Side-chain swaps in a nanobody designed against 2-iminobutanoate/2-iminopropanoate deaminase

The starting design is a 123-residue nanobody (VHH) that sits against a mostly helical surface of 2-iminobutanoate/2-iminopropanoate deaminase from Acetobacteraceae. All structures and binding outcomes here are computed predictions, not measurements.

Target sequence: MPREVVKSAECAPTPNFFSQAVKVNGMVFVSGQLSRDAAGTVIGKGDMAAQTRQVIANLQSVLRAAGGDLRHIVKLTAFMTDMSRAPEAWAVREEFFAGHPPASTGVQVQRLTHPDFMIEMEAIAVIDE

Starting binder sequence: QVQLVETGGGLVQAGGSLRLSCVASGGTDRINIVGWFRQAPGKERDFVAGILRRKPYTYYQDSVKGRFTISRDNAKNTVYLQMNSLKPEDTAVYYCKADLPSGGKVVPDNIVWGRGTLVTVSS

Predicted complex (target, then binder):
């Protein structure tokens, strides 16, 4: 099956050992997004709601580069360092996804790739159009 | 535009209590989440407690659980932080933050901070 590497200039660049997303057969597999802007600056230190907004914005940018949008997400997985803060993340997620709720997983993990990150989200989208 | 004003800070002895108030004005029906954050001298700003405006969820930093209670009065557009059993390590400037829906976009204006109120806990 042909694979298409997806890149968005609106997200921080990735190292050369993974892609921002890969599109295969109308499915888009989006790498875990963290609370960084396009310049690589950490957004919202200590602020779960701000980080969740930045993470979702990054997901949207990658999906738009693939020809889709947030409404095409069928599976969303969230990794959080402090599950007691999940109500903040859920409130922000509801804003973006209540009209098209994806299948969902949320888990607590001990660490993300930098201690300032509180949430990481990966997504699977289906784009048939 | 939403504005936040904190009141209730001051000097208190260890073991004492204070109640902080965060009064919101301007387009306040847009507010989704209200939180309290604090910044101790020489430290980064840290989360303390938060409350959803329209759902019965509250959440707390582990170090304040059982001592601090966040609550709201939506008719007065006010969020409270009741701080009991205060310790010297609770000394900080306390900030109120409102999170507003962005309509699916990250925009700079969807977060509003108050100017802060100083809490000093002496031993």
């Amino acid at each position: 099956m042909p694979r298409e590497v997806v890149k968005s200039a609106e997200c921080a660049p990735t190292p050369n050992f993974f892609s921002q997303a890969v599109k295969v057969n109308g499915m888009v597999f989006v790498s875990g997004q963290l609370s960084r802007d396009a310049a690589g600056t950490v957004i919202g230190k200590g602020d779960m709601a701000a980080q969740t907004r930045q993470v979702i914005a990054n997901l949207q940018s990658v999906l738009r580069a693939a020809g889709g949008d947030l409404r095409h997400i069928v599976k969303l997985t969230a990794f959080m360092t402090d599950m007691s803060r999940a109500p903040e993340a859920w409130a922000v997620r509801e804003e973006f996804f209540a009209g098209h709720p994806p299948a969902s997983t949320g888990v607590q993990v001990q660490r993300l790739t930098h201690p300032d990150f509180m949430i990481e989200m990966e997504a699977i989208a289906v784009i048939d159009e | 535009q939403v504005q936040l004003v904190e009141t209730g800070g001051g000097l208190v002895q260890a073991g004492g209590s204070l109640r902080l108030s965060c009064v919101a004005s301007g387009g306040t029906d847009r507010i989704n989440i209200v939180g309290w954050f604090r910044q101790a001298p020489g430290k980064e700003r840290d989360f303390v407690a938060g409350i959803l405006r329209r759902k019965p969820y509250t959440y707390y930093q582990d170090s304040v659980k059982g001592r601090f209670t966040i609550s709201r009065d939506n008719a007065k557009n006010t969020v409270y932080l009741q701080m009991n059993s205060l310790k010297p390590e609770d000394t900080a400037v306390y900030y109120c933050k409102a999170d507003l829906p962005s309509g699916g976009k990250v925009v700079p204006d969807n977060i509003v901070w108050g100017r802060g109120t100083l809490v000093t806990v002496s031993s």

Numbering runs sequentially along each chain rather than by an antibody scheme. The binder's CDR3 loop reaches the target's Asp47, Arg53, Ala57 and Glu95, while CDR1 and CDR2 meet the stretch from Pro87 to Glu94. Framework residues Phe37 and Phe47 rest on the target's Asp47 and Arg85, respectively. Each candidate makes its swaps in the running best, initially this design.

Candidate 1. Swapping tyrosine 59 to tryptophan in CDR2 and proline 101 to arginine in CDR3 places the design far above the running best in predicted binding. Trp59 keeps the tyrosine's packing against the target's Pro87 and Glu88 and adds a hydrogen bond to Glu88, a natural role for an indole NH. Arg101 lies against the target's Glu95, as the proline does. Elsewhere, binder Asp99 gains contact with Ala49 and binder Leu52 leaves Ala91. Both swaps carry forward, though neither can be credited alone.

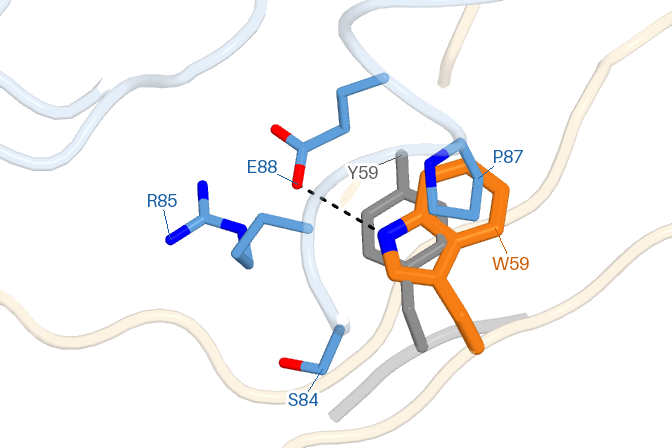
Tyrosine 59 to tryptophan beside Arg85, Pro87 and Glu88, with the old side chain gray, the new one orange and target residues blue. In every panel, a dashed line is a polar contact in that particular model; the text counts only contacts that most of the models share.

Candidate 2. Under isoleucine 33 to asparagine in CDR1 and glycine 103 to lysine in CDR3, the interface is predicted to become much weaker. Ile33 normally packs against the target's Glu88 and Ala91, and the Gly103 backbone hydrogen-bonds to Glu95. The candidate has no reliable placement, so its contacts cannot be read. Lost nonpolar packing, a constrained loop or both may be responsible. Neither swap is kept.

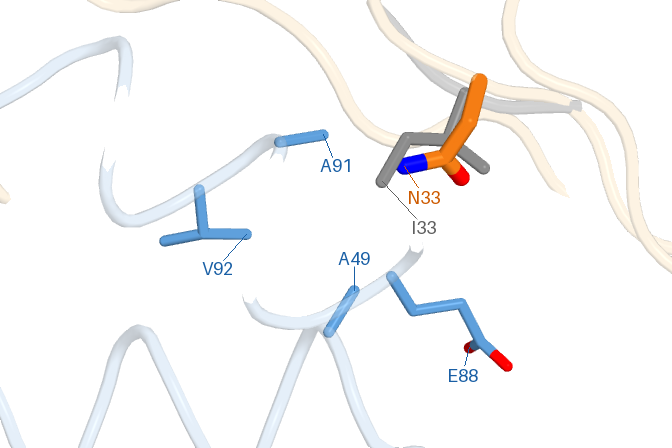
Isoleucine 33 to asparagine, with target Glu88, Ala91 and Val92.

Candidate 3. The predicted effect of glycine 104 to tyrosine in CDR3 is a reduction in binding. The backbone hydrogen bond at this position moves from the target's Glu95 to Gln60. New contacts from binder Val106 to Ile56 and Gln60, and from binder Pro108 to Gln54, do not compensate. Glycine probably permits a loop shape that suits Glu95, and it stays.

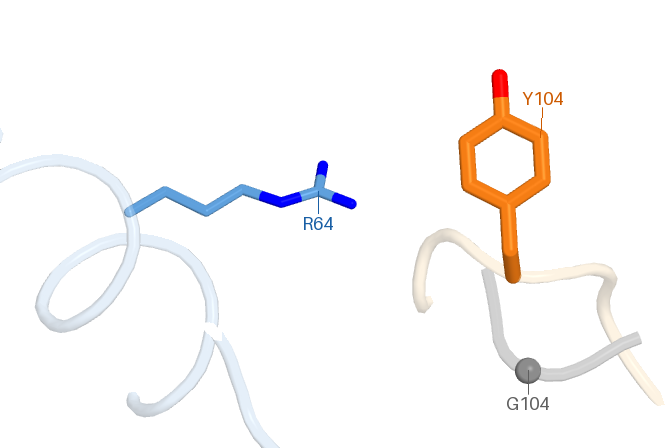
Glycine 104 to tyrosine near target Arg64, with the old binder laid onto the new pose.

Candidate 4. Tryptophan 59 to leucine in CDR2 with aspartate 99 to leucine in CDR3 is predicted to make a much looser binder. No dependable pose emerges. Leucine can supply neither the Trp59 hydrogen bond to the target's Glu88 nor the Asp99 salt bridge to its Arg53, so either loss could contribute. The running best stands.

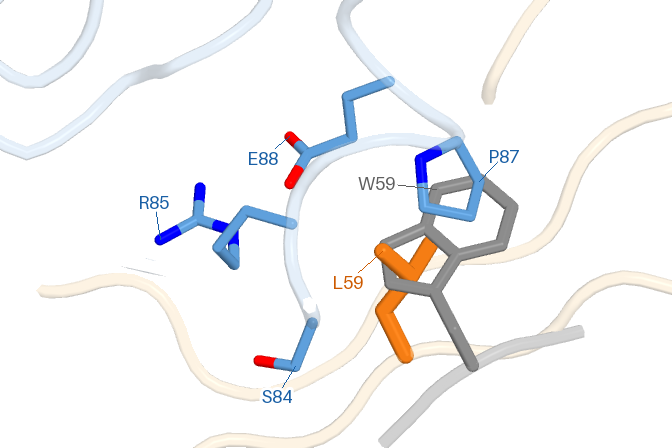
Tryptophan 59 to leucine, with target Arg85, Pro87 and Glu88.

Candidate 5. Modelling of tyrosine 57 to threonine in CDR2 places it above the running best. Both side chains rest on the target's Pro87, so the contacts leave the gain unexplained, although a compact residue may fit there more easily than a ring. Thr57 carries forward.

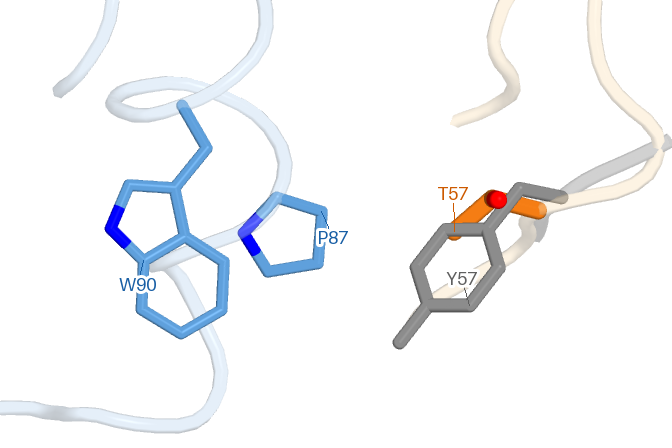
Tyrosine 57 to threonine, with target Pro87 and Trp90.

Candidate 6. Under aspartate 99 to glutamine, the modelled interface becomes weaker. Asp99 packs against the target's Ala49 and pairs with its Arg53, whereas the longer, neutral glutamine only grazes these residues, Val92 and Glu95. Binder Leu100 also loses its backbone hydrogen bond to Arg53, while binder Val107 gains one. The missing charge pair is the likely cost, and Asp99 stays.

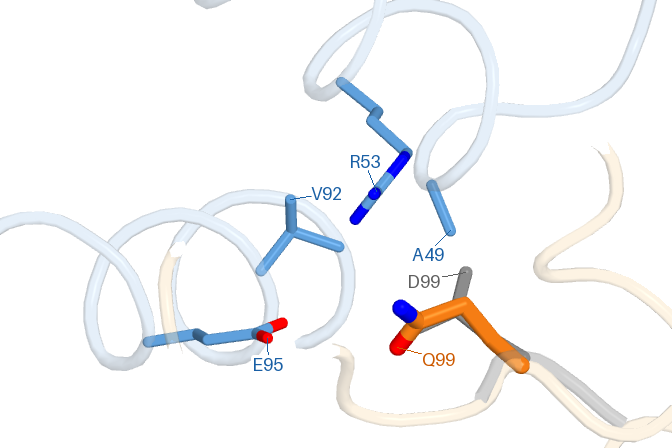
Aspartate 99 to glutamine among target Ala49, Arg53, Val92 and Glu95.

Candidate 7. The computed effect of threonine 57 to valine on binding is about neutral. Valine has a similar shape and keeps the packing on the target's Pro87, while binder Val106 picks up Gln60. The threonine hydroxyl therefore seems to matter less than compact size. The running best keeps Thr57.

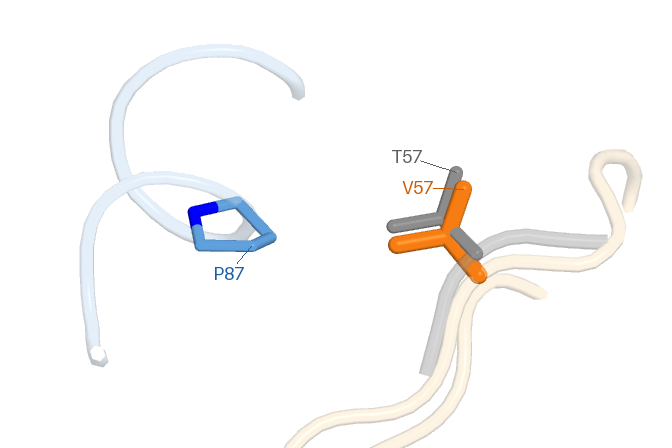
Threonine 57 to valine beside target Pro87.

Candidate 8. Leucine 100 to alanine in CDR3 is expected to make a looser binder. The backbone hydrogen bond to the target's Arg53 survives, so the contacts offer no explanation. The leucine side chain may support the loop's own shape, and it is retained.

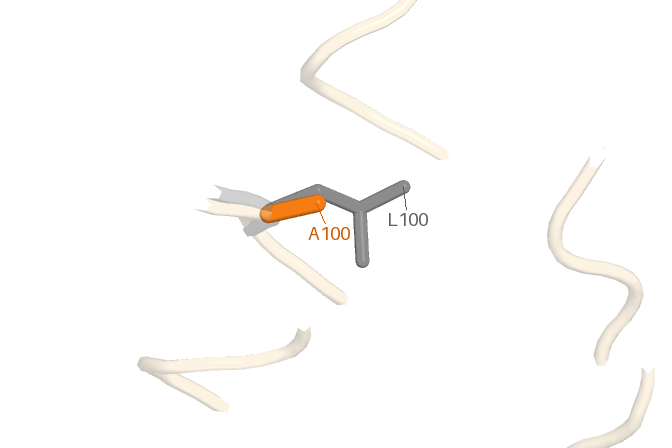
Leucine 100 to alanine, with no target residue close enough to be drawn.

Candidate 9. Modelling of asparagine 32 to leucine in CDR1 with leucine 100 to glycine places the pair far below the running best. Leu32 packs against the target's Ala91, which the asparagine only brushes, and Gly100 still bonds to Arg53 through its backbone. However, binder Thr57 leaves Pro87 and binder Asn110 leaves Arg53. Trimming Leu100 may again unsettle the loop, but the two effects cannot be separated. Both swaps are dropped.

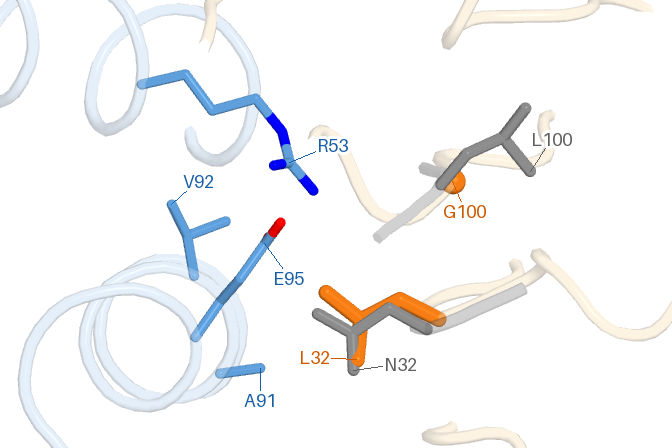
Asparagine 32 to leucine and leucine 100 to glycine, with target Arg53, Ala91, Val92 and Glu95.

Candidate 10. Under lysine 97 to tyrosine and arginine 101 to asparagine, both in CDR3, the predicted interface becomes weaker. Tyr97 trades a salt bridge with the target's Asp47 for a hydrogen bond and packing, while Asn101 still lies against Glu95. Each swap removes a positive charge beside an acidic target residue, so either could account for the decline. Neither carries forward.

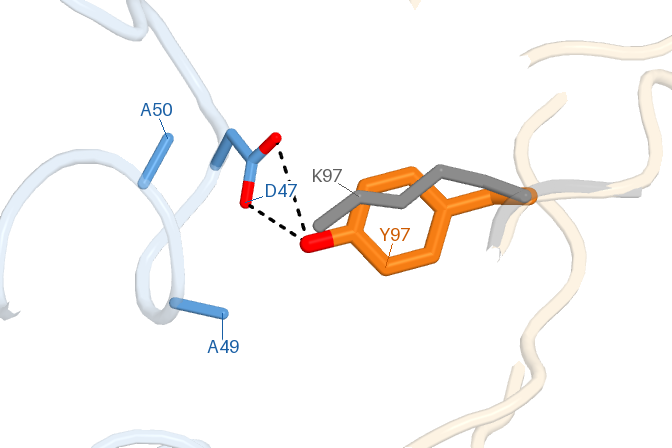
Lysine 97 to tyrosine, with target Asp47, Ala49 and Ala50.

Candidate 11. The predicted effect of isoleucine 111 to asparagine in CDR3 is an improvement in binding. Isoleucine packs against the target's Ala50, which asparagine hardly reaches. Binder Val106 gains Ile56 and Gln60 and binder Pro108 gains Ala57, although binder Asn110 loses Arg53. Easing the contact at Ala50 may let the loop settle along the target helix. Asn111 joins the running best.

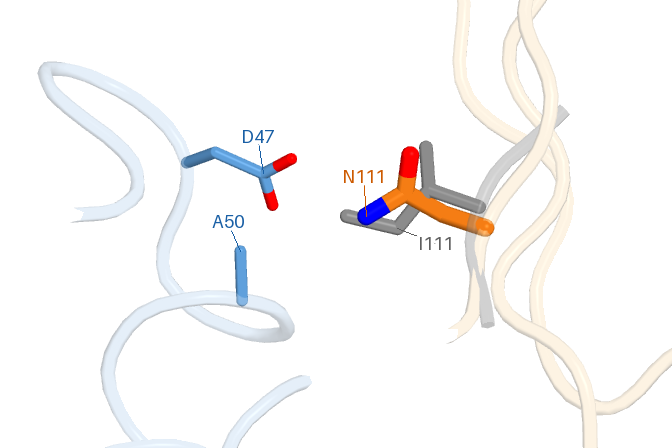
Isoleucine 111 to asparagine, with target Asp47 and Ala50.

Candidate 12. Aspartate 99 to valine is predicted to make a far looser binder. Valine keeps the packing on the target's Ala49 but cannot pair with Arg53. Binder Ser102 gains a hydrogen bond to that arginine, but the binder's Leu100, Arg101 and Val106 lose their contacts with Arg53, Glu95 and Ile56, respectively. Together with the glutamine result, this suggests that the negative charge anchors the loop. Asp99 remains.

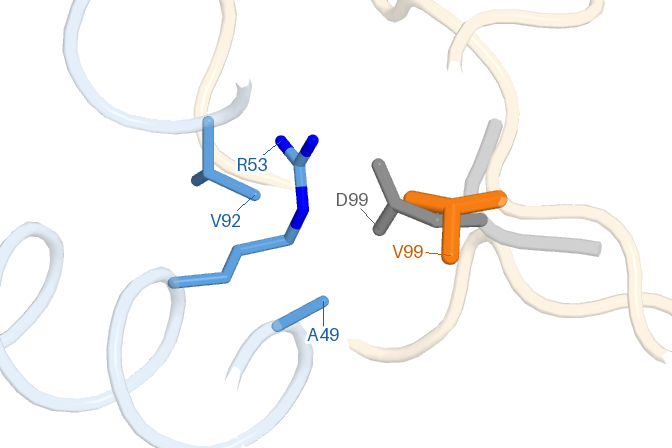
Aspartate 99 to valine, with target Ala49, Arg53 and Val92.

Candidate 13. Modelling of glycine 103 to leucine with asparagine 111 to phenylalanine places the pair far below the running best. Phe111 restores packing on the target's Ala50, but Leu103 makes no lasting contact, and positions 103 and 104 both lose their backbone hydrogen bonds to Glu95. Binder Asp99 now sits close to that like-charged glutamate, and binder Val106 gains a backbone bond to Gln60. A distorted loop is a plausible cause, though neither swap is isolated. Both are discarded.

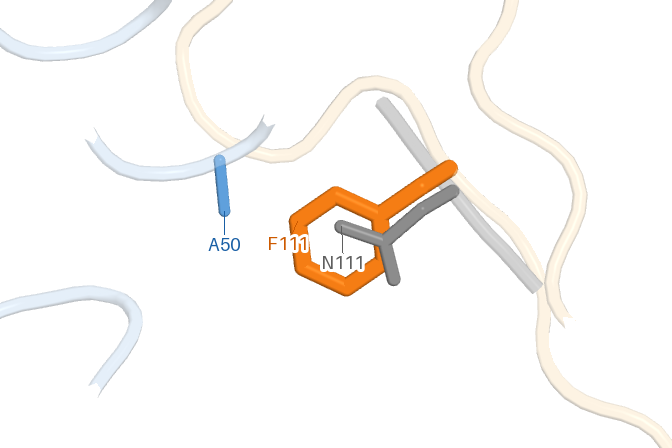
Asparagine 111 to phenylalanine beside target Ala50.

Candidate 14. Under asparagine 32 to glycine, the computed interface becomes weaker. In the running best, Asn32 now hydrogen-bonds to the backbone of the target's Ala91. Glycine holds no stable contact, and binder Gly104 also loses its bond to Glu95. The asparagine may help steady both loops, and it stays.

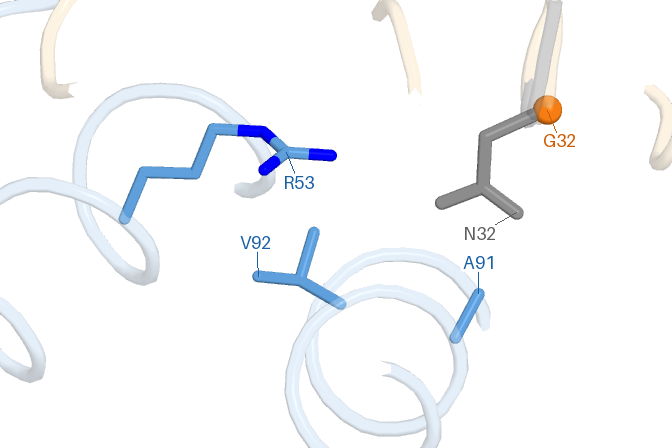
Asparagine 32 to glycine, with target Arg53, Ala91 and Val92.

Candidate 15. The expected effect of valine 107 to isoleucine in CDR3 on binding is roughly neutral. Both residues only skim the target's Arg53, so the extra carbon apparently finds little to pack against. Val107 is retained.

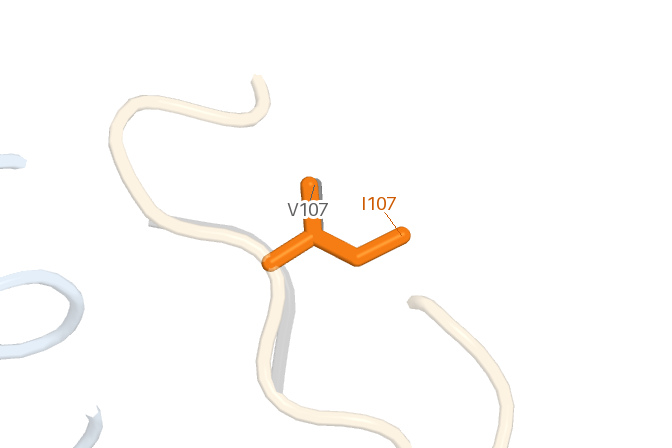
Valine 107 to isoleucine, with no target residue near enough to be drawn.

Candidate 16. Lysine 55 to alanine in CDR2 is predicted to leave the binder about as tight as the running best. The salt bridge with the target's Glu94 disappears, and alanine forms no consistent contact in its place. This charge pair seems to contribute little, perhaps because water competes for it. The running best keeps Lys55.

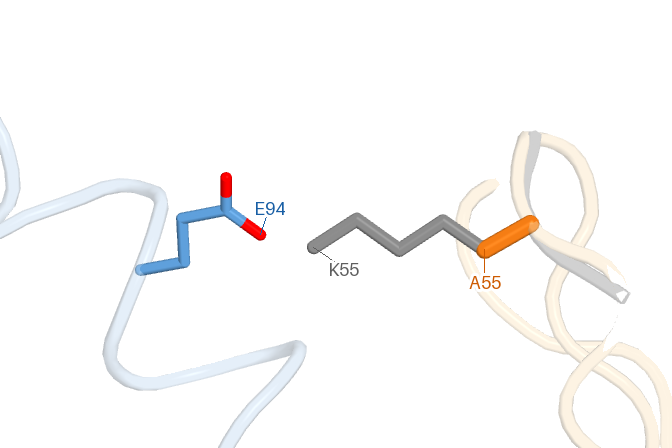
Lysine 55 to alanine beside target Glu94.

The best design overall is candidate 11, which carries Thr57, Trp59, Arg101 and Asn111. Its predicted binding is far better than that of the starting design, and its interface is modelled with confidence.

Final binder sequence: QVQLVETGGGLVQAGGSLRLSCVASGGTDRINIVGWFRQAPGKERDFVAGILRRKPTTWYQDSVKGRFTISRDNAKNTVYLQMNSLKPEDTAVYYCKADLRSGGKVVPDNNVWGRGTLVTVSS

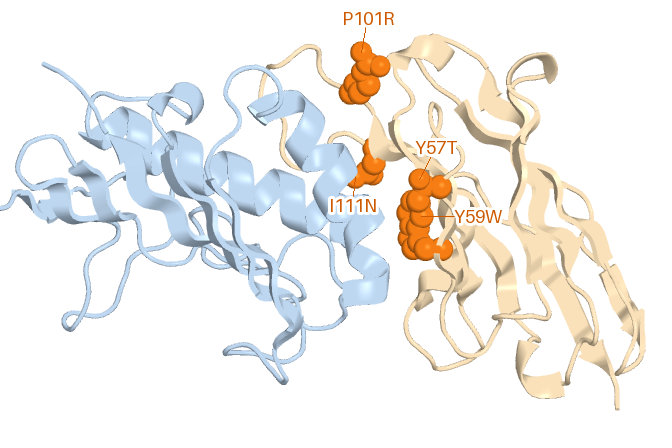
The final complex, with the target pale blue, the binder pale orange and side chains that differ from the start shown as orange spheres.

Against this target, the predictions favor a CDR3 that engages Arg53 and Glu95. Binder position 99 is best served by aspartate opposite Arg53, supported by leucine at 100. The binder's Ser102, Gly103 and Gly104 hydrogen-bond to Glu95, while its Val106 and Pro108 cover the helix around Ala57. The CDR2 contact favors a compact residue at 57 against the target's Pro87, and position 32 in CDR1 favors asparagine for bonding to the Ala91 backbone. At 111, asparagine is preferred to isoleucine. The binder's Ile33, Trp59, Lys97 and Arg101 are worth retaining, with Gly103, although the evidence for these comes only from paired swaps.

The predictions argue against neutralizing Asp99, shrinking Leu100, stripping the side chain from Asn32 or adding bulk at the loop glycines. Position 107 tolerates a conservative change, and the Lys55 salt bridge to the target's Glu94 appears dispensable.